Side-chain replacements in a minibinder against Bifidobacterium Gp86

Target sequence, from Gp86: MSNPPKQKGTKFETATVRYLRWAVQDERIDRMALHGTNDTGDITGVLFWGHKVCVECKDTKKPDYAAHYSELTDEMSHLDTEYGVLIQHRKGLGLEHMDGQMVIMTRSMLDRFTAPFATSPVPEVVQMMAEPLNVKGPQLVWIPLRLFAFLLNDLLPLGPDENGEV

Starting binder: RREFIRLRARMRRDGEDYLEALMRFLEELIEEYREAAENSKGGDKEAEEILLQQLKILLKIVRHVLDENRAAREAEEEDDD

Folding the sequences together gives this model.
């Protein structure tokens, strides 16, 4: 066996935190303080329209998406939120390629993340970009991390470079 | 709008990267919103400019995702276990 999953997961968690801090310009996003003994997710400070978003990061070679999603729903319950996603390290994409990492949720959850933007054409495009996962149980889909960050950022430009002009 | 349904059908068929077709569709939609904003005034113009900005950002996101998909495909060809 290669490196321990915990060590690889920690690097992926850190990369995800850095990406989201950049994307939505919020330095309060951080790793969850009591990771491993606190089952409320791996990342704290992620908000969507004022609601906490439970975020679970996975860096596994052979992901069991249904089992991981079941973990997420337990963590969402403990965090007292109806918003949650898995962020899966995508095979073949190193940490320099965070834009394309997988953000996994149910199609129902994706509806929740797009509902506030009903007057924009963006939600329909997001739904078209959602790719199904072939698993039994909940209908899981994934979208790229850059697209998810766009939803978190209220459809505003990502990062300071896109926000720098008036 | 009907093009989204046809794009989804092609996605399943042969592994063609539907994101390239989506980029062309977004470019057309952006032009429609650009023209609408030019022909509108006041609050309607401002609202259309906001939607136009959102679509332009989305087009850039699609371009980034295409680049990431290309990188992922190249890595899978090297590490095909």
């Amino acid at each position: 066996m290669s490196n321990p999953p915990k060590q690889k997961g920690t690097k992926f968690e850190t990369a995800t935190v850095r990406y989201l801090r950049w994307a939505v310009q919020d330095e309060r996003i951080d790793r969850m303080a009591l990771h491993g003994t606190n089952d409320t997710g791996d990342i704290t400070g992620v908000l969507f329209w004022g609601h906490k978003v439970c975020v679970e990061c996975k860096d596994t070679k052979k992901p069991d998406y249904a089992a991981h999603y079941s973990e997420l729903t337990d963590e969402m319950s403990h965090l007292d939120t109806e918003y949650g996603v898995l962020i899966q390290h995508r095979k073949g994409l190193g940490l320099e390629h965070m834009d394309g990492q997988m953000v996994i949720m149910t199609r129902s959850m994706l509806d929740r993340f797009t509902a506030p933007f009903a007057t924009s054409p963006v939600p329909e495009v997001v739904q078209m970009m959602a790719e199904p996962l072939n698993v039994k149980g909940p209908q899981l889909v994934w979208i790229p991390l850059r697209l998810f960050a766009f939803l978190l950022n209220d459809l505003l430009p990502l990062g300071p470079d896109e926000n720098g002009e008036v | 709008r009907r093009e989204f349904i046809r794009l989804r059908a092609r996605m399943r068929r042969d592994g063609e990267d539907y994101l390239e077709a989506l980029m062309r569709f977004l470019e057309e939609l952006i032009e429609e919103y650009r023209e609408a904003a030019e022909n509108s005034k006041g609050g309607d113009k401002e609202a259309e400019e906001i939607l136009l900005q959102q679509l332009k950002i989305l087009l850039k996101i699609v371009r980034h995702v295409l680049d990431e998909n290309r990188a992922a495909r190249e890595a899978e060809e090297e590490d095909d276990d």

The binder's third helix lay across a hydrophobic target surface that included V122, V125, M129, L147 and F150, and reached a more polar loop spanning R90 to G100. Its first two helices met the target between P121 and M129. Below, residues numbered up to 81 belong to the binder, and those from 90 onward to the target.

All structures were modeled, so every effect on binding is a prediction rather than a measurement. Each round modified the incumbent, the best design so far, and was judged against it.

Round 1 combined F4->Y and E68->H, and expected binding was essentially unchanged, so neither was kept. H68 stayed against target L93, D99 and G100 without the glutamate's hydrogen bonds, suggesting that those bonds were dispensable. Y4 only grazed E124 and M128, where F4 had rested.

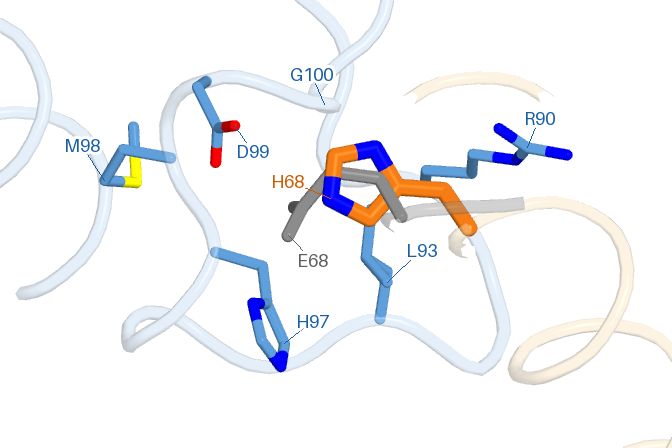
E68->H near target L93, H97, D99 and G100, with the old side chain gray, the new one orange and target residues blue. Here and below, any dashes link polar atoms that lie close in one sampled model; the text counts only contacts that most of the models share.

Round 2, with R1->T and Q54->Y, was expected to be a much weaker binder. Q54 had hydrogen-bonded to target S120, whereas tyrosine lay against S120, V122 and L155 without that bond. The ring may have suited this polar spot poorly, although it was not tested apart from the terminal replacement.

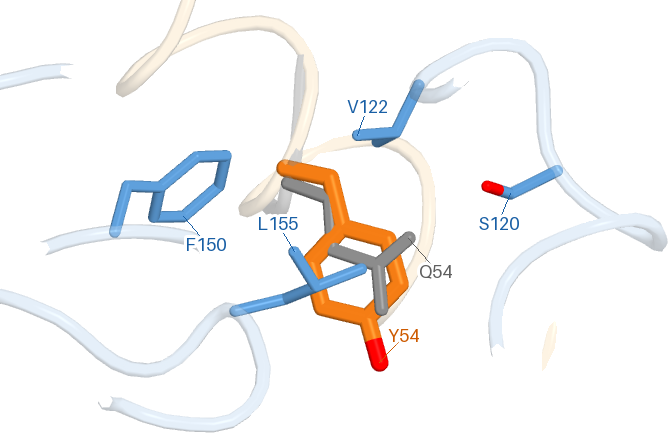
Q54->Y beside target S120, V122 and L155.

In round 3, I5->A and I57->M weakened predicted binding. Position 5 had no stable target contact before or after. M57 retained target F150 and P157 but lost L156. The cost could not be assigned to either replacement.

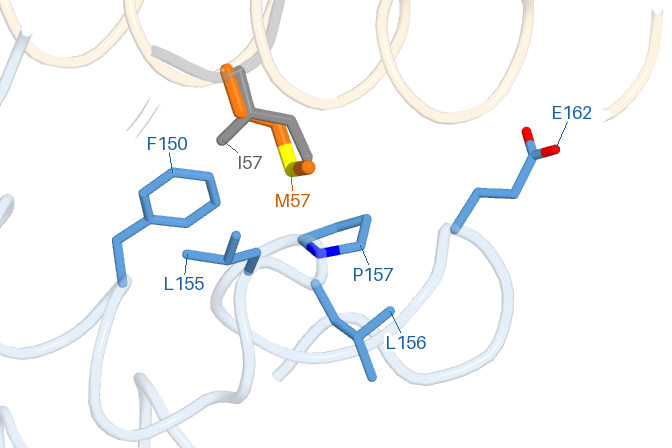
I57->M with target F150, L156 and P157.

Round 4 introduced R8->K, Y18->V and L26->I, giving a binder expected to be about as strong as the incumbent, which stayed. Position 8 left target M128, and position 18 lost its hydrogen bond to the M129 backbone. Closer contact between I26 and target V125 may have compensated.

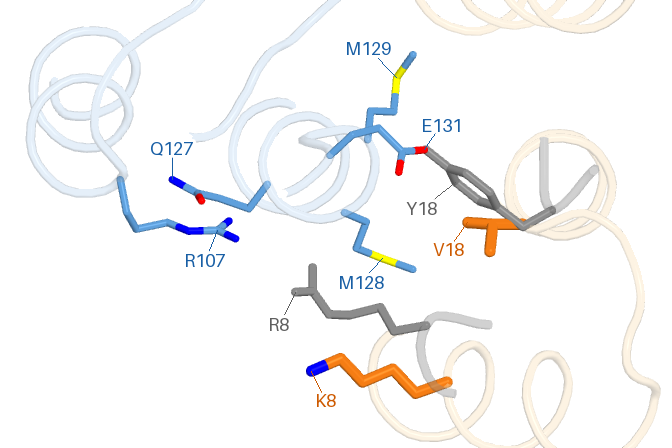
Y18->V and R8->K near target M128 and M129.

Round 5 applied L29->A, E68->V and N69->F, and a far weaker binder was expected. V68 no longer reached target D99 or G100, while F69 traded a hydrogen bond with R90 for contact with W142. Hydrophobic side chains probably matched this polar loop badly, though shortening L29, which had only brushed P121, could also have disturbed the binder's fold.

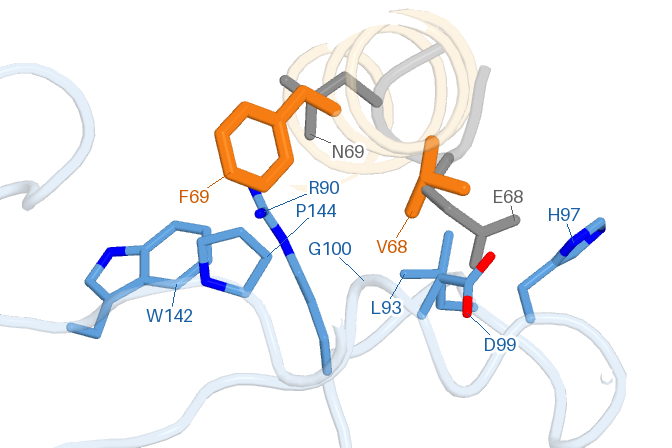
E68->V and N69->F among target R90, D99, G100 and W142.

The round 6 variant, carrying L58->Y and I61->T, was also expected to be a much weaker binder. It could not be placed reliably on the target. L58 had contacted V122, V125 and F150, and I61 had contacted R146, L147 and F150, so changing shape and adding hydroxyl groups here plausibly disrupted the hydrophobic center.

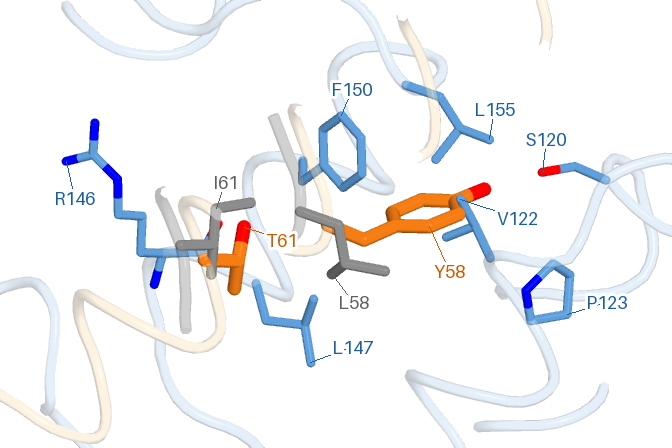
L58->Y and I61->T, laid onto the earlier design's pose, near target V122, L147 and F150.

Round 7 paired Y18->F with H64->D and lowered expected binding strength. F18 still lay against target M129, without a hydrogen bond whose loss had been tolerated before. The likelier cause was D64, which put a negative charge beside target D99, where histidine had formed a hydrogen bond.

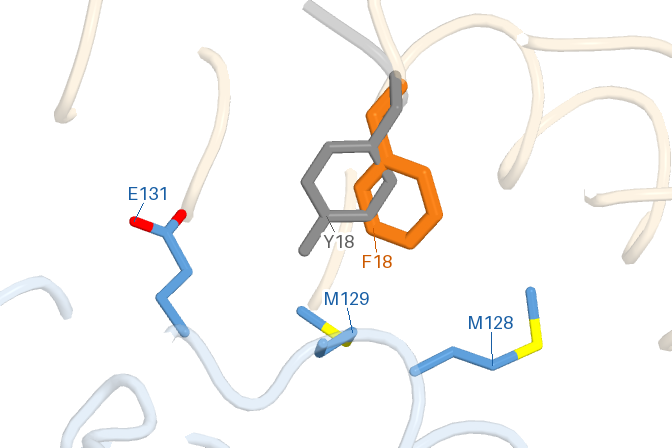
Y18->F beside target M128, M129 and E131.

With A9->F and A71->I, round 8 was expected to be a stronger binder and became the incumbent. F9 reached target M128, which alanine had not, and I71 turned a glancing approach to L93 and H97 into close packing. Either larger side chain could have helped by burying more surface.

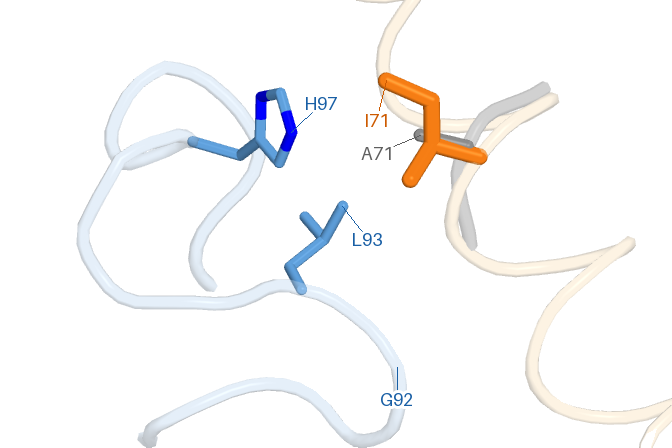
A71->I with target G92, L93 and H97.

Round 9 tried Q54->R and D81->S, and predicted binding fell sharply. The binder adopted a different pose, with R54 engaging target E131 and the M128 backbone instead of S120 and L155. Position 81 had no lasting contact in either design, suggesting that the long, charged arginine fitted the original site poorly.

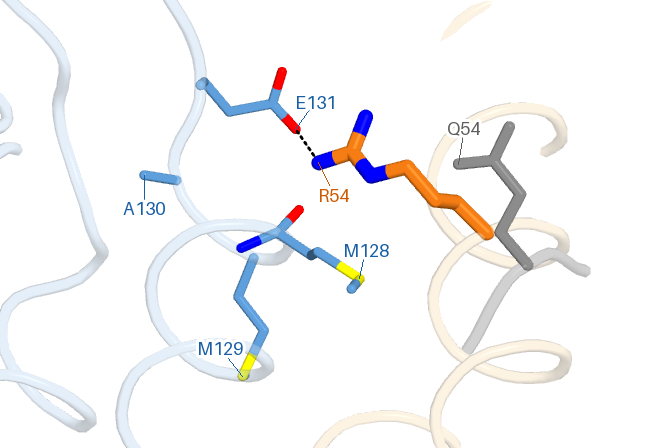
Q54->R near target M128 and E131, with the old binder laid onto the new pose.

In round 10, I57->M and K60->N made no appreciable difference to expected binding and were dropped. This time M57 preserved the contacts with target F150, L156 and P157. N60 replaced a like-charge approach to R146 with a hydrogen bond, a seemingly favorable exchange that brought no net gain.

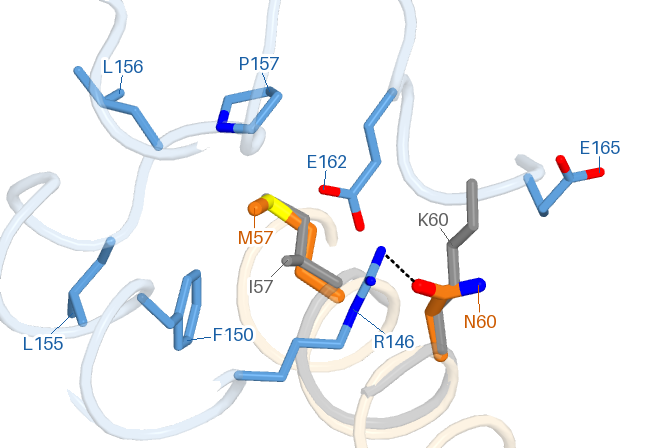
I57->M and K60->N beside target R146, F150, L156 and P157.

Round 11 brought together Q54->R, K56->E and E68->A, for what was expected to be a far weaker binder. R54 lacked the hydrogen bond to target S120, E56 lost V166, and A68 kept only L93 in the loop. Any of these losses along the third helix might have contributed.

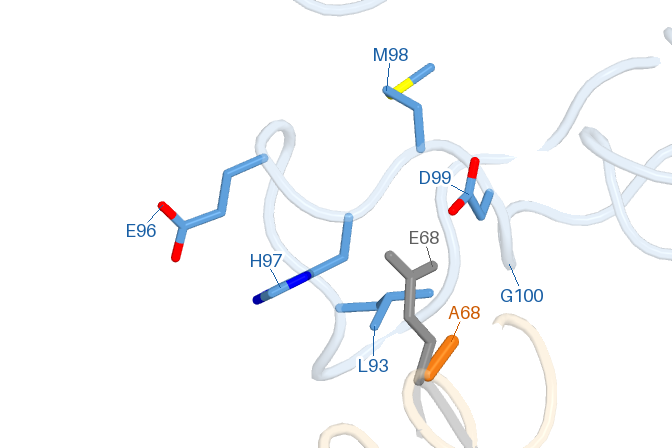
E68->A near target L93, H97, D99 and G100.

Round 12 made E3->A, L26->V and N69->T; the result was expected to be a stronger binder, and all three were carried forward. V26 still contacted target V125, T69 preserved the hydrogen bond to R90, and position 3 remained off the interface. Elsewhere, binder R12 gained a salt bridge to E131, and R13 gained hydrogen bonds to Q127 and E131. These loop contacts may have helped, since the replaced positions offered no clear explanation.

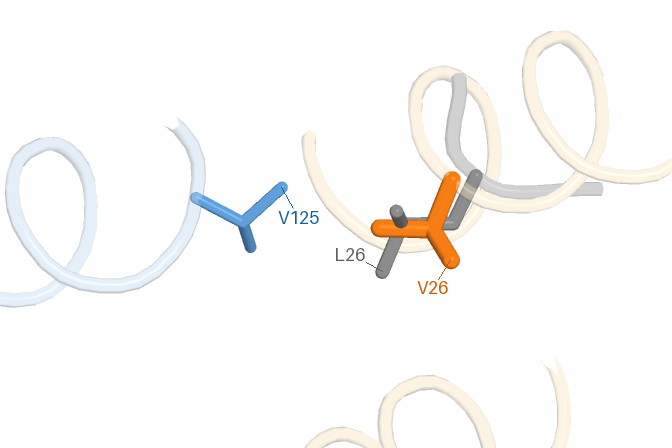
L26->V beside target V125.

After F9->M, L29->N and L58->F in round 13, a much weaker binder was expected. No dependable binding geometry emerged. Phenylalanine may have crowded the space between target V122, V125 and F150, echoing tyrosine in round 6, or polar N29 may have destabilized the binder. F9 had already lost its regular target contact in the incumbent.

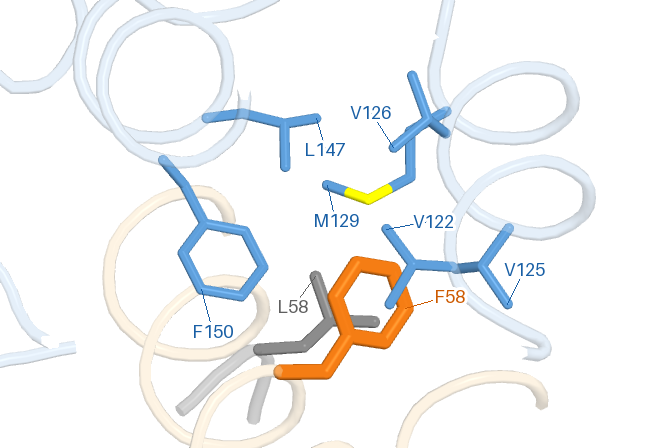
L58->F among target V122, V125 and F150.

Round 14 tested Y18->K, I57->V and D67->A, leaving predicted binding about level and the incumbent in place. K18 formed a salt bridge with target E131, while binder R12 and R13 lost their bonds to it, possibly an even trade. V57 gave up L156, and position 67 stayed clear of the target.

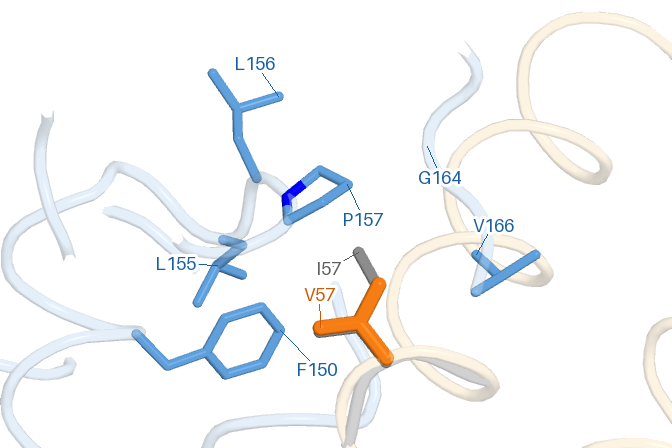
I57->V with target F150, L156 and P157.

The combination of I57->V, L58->A and A72->V in round 15 was expected to bind about equally well and was not adopted. A58 lost target V122 and V125 and only skimmed F150, while V72 added contact with R90. In this combination, a small side chain at 58 was tolerated.

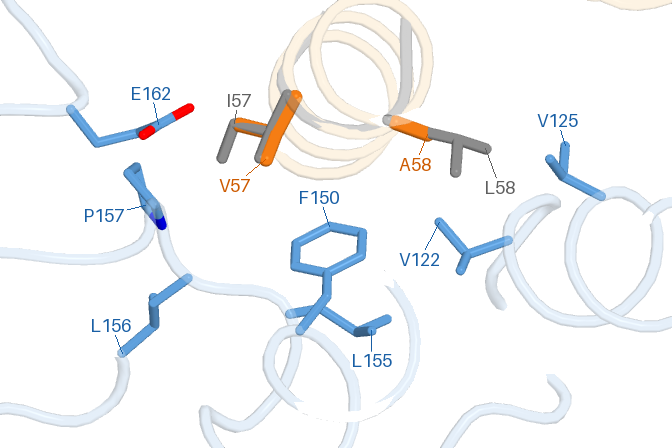
I57->V and L58->A near target V122, V125, F150 and P157.

Round 16, comprising D14->Q, I71->V and D79->I, was expected to be neither a stronger nor a weaker binder, so the incumbent remained. Q14 removed a negative charge near target E131 and hydrogen-bonded to the M129 backbone. V71 kept L93 and H97, and position 79 lost a marginal contact with K91. The contacts did not explain the lack of gain.

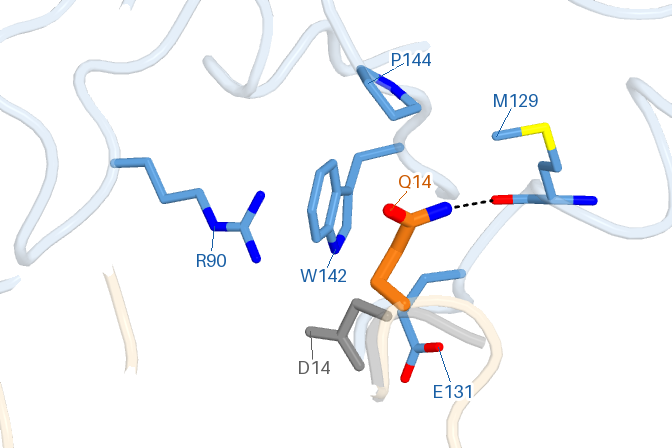
D14->Q beside target M129, E131, W142 and P144.

Round 17 used R12->Y, L51->M and I57->M, and the variant was expected to be a weaker binder. Y12 lost the salt bridge to target E131, and neighboring R13 lost its hydrogen bonds. M51 shifted from S120 toward T119, and M57 lost L156. Unlike in round 14, no new salt bridge to E131 appeared, which may have mattered.

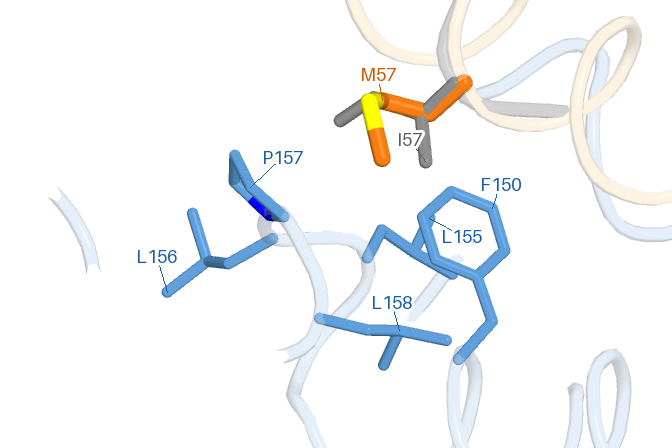
I57->M near target F150, L155, L156 and P157.

The best design was that of round 12, which carried E3->A, A9->F, L26->V, N69->T and A71->I and was expected to be a stronger binder than the starting design.

Final binder: RRAFIRLRFRMRRDGEDYLEALMRFVEELIEEYREAAENSKGGDKEAEEILLQQLKILLKIVRHVLDETRIAREAEEEDDD

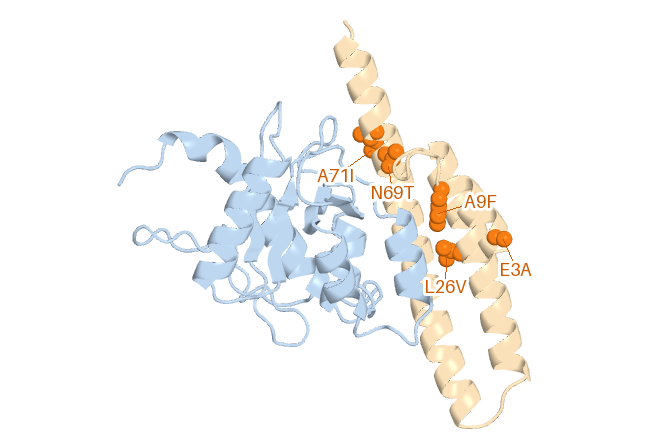
The final complex, with the target pale blue, the binder pale orange and side chains that differ from the start as orange spheres.

The predictions favored a helix presenting aliphatic side chains at binder positions 57, 58 and 61 to the surface around target F150, supported by L22 and V26 near V125. Polar side chains flanked this center: glutamine at 54 for target S120, histidine at 64 beside D99, and asparagine or threonine at 69 for R90. Glutamate or histidine at 68 reached D99 and G100, isoleucine or valine at 71 covered L93 and H97, and a basic residue at 12 or 18 could pair with E131.

The predictions disfavored variants with an aromatic ring at 58, arginine or tyrosine at 54, aspartate at 64, or alanine or valine at 68. Because replacements always came in groups, these preferences remained inferences, but they pointed toward a hydrophobic center without added bulk, bordered by polar side chains matched to the target's loops.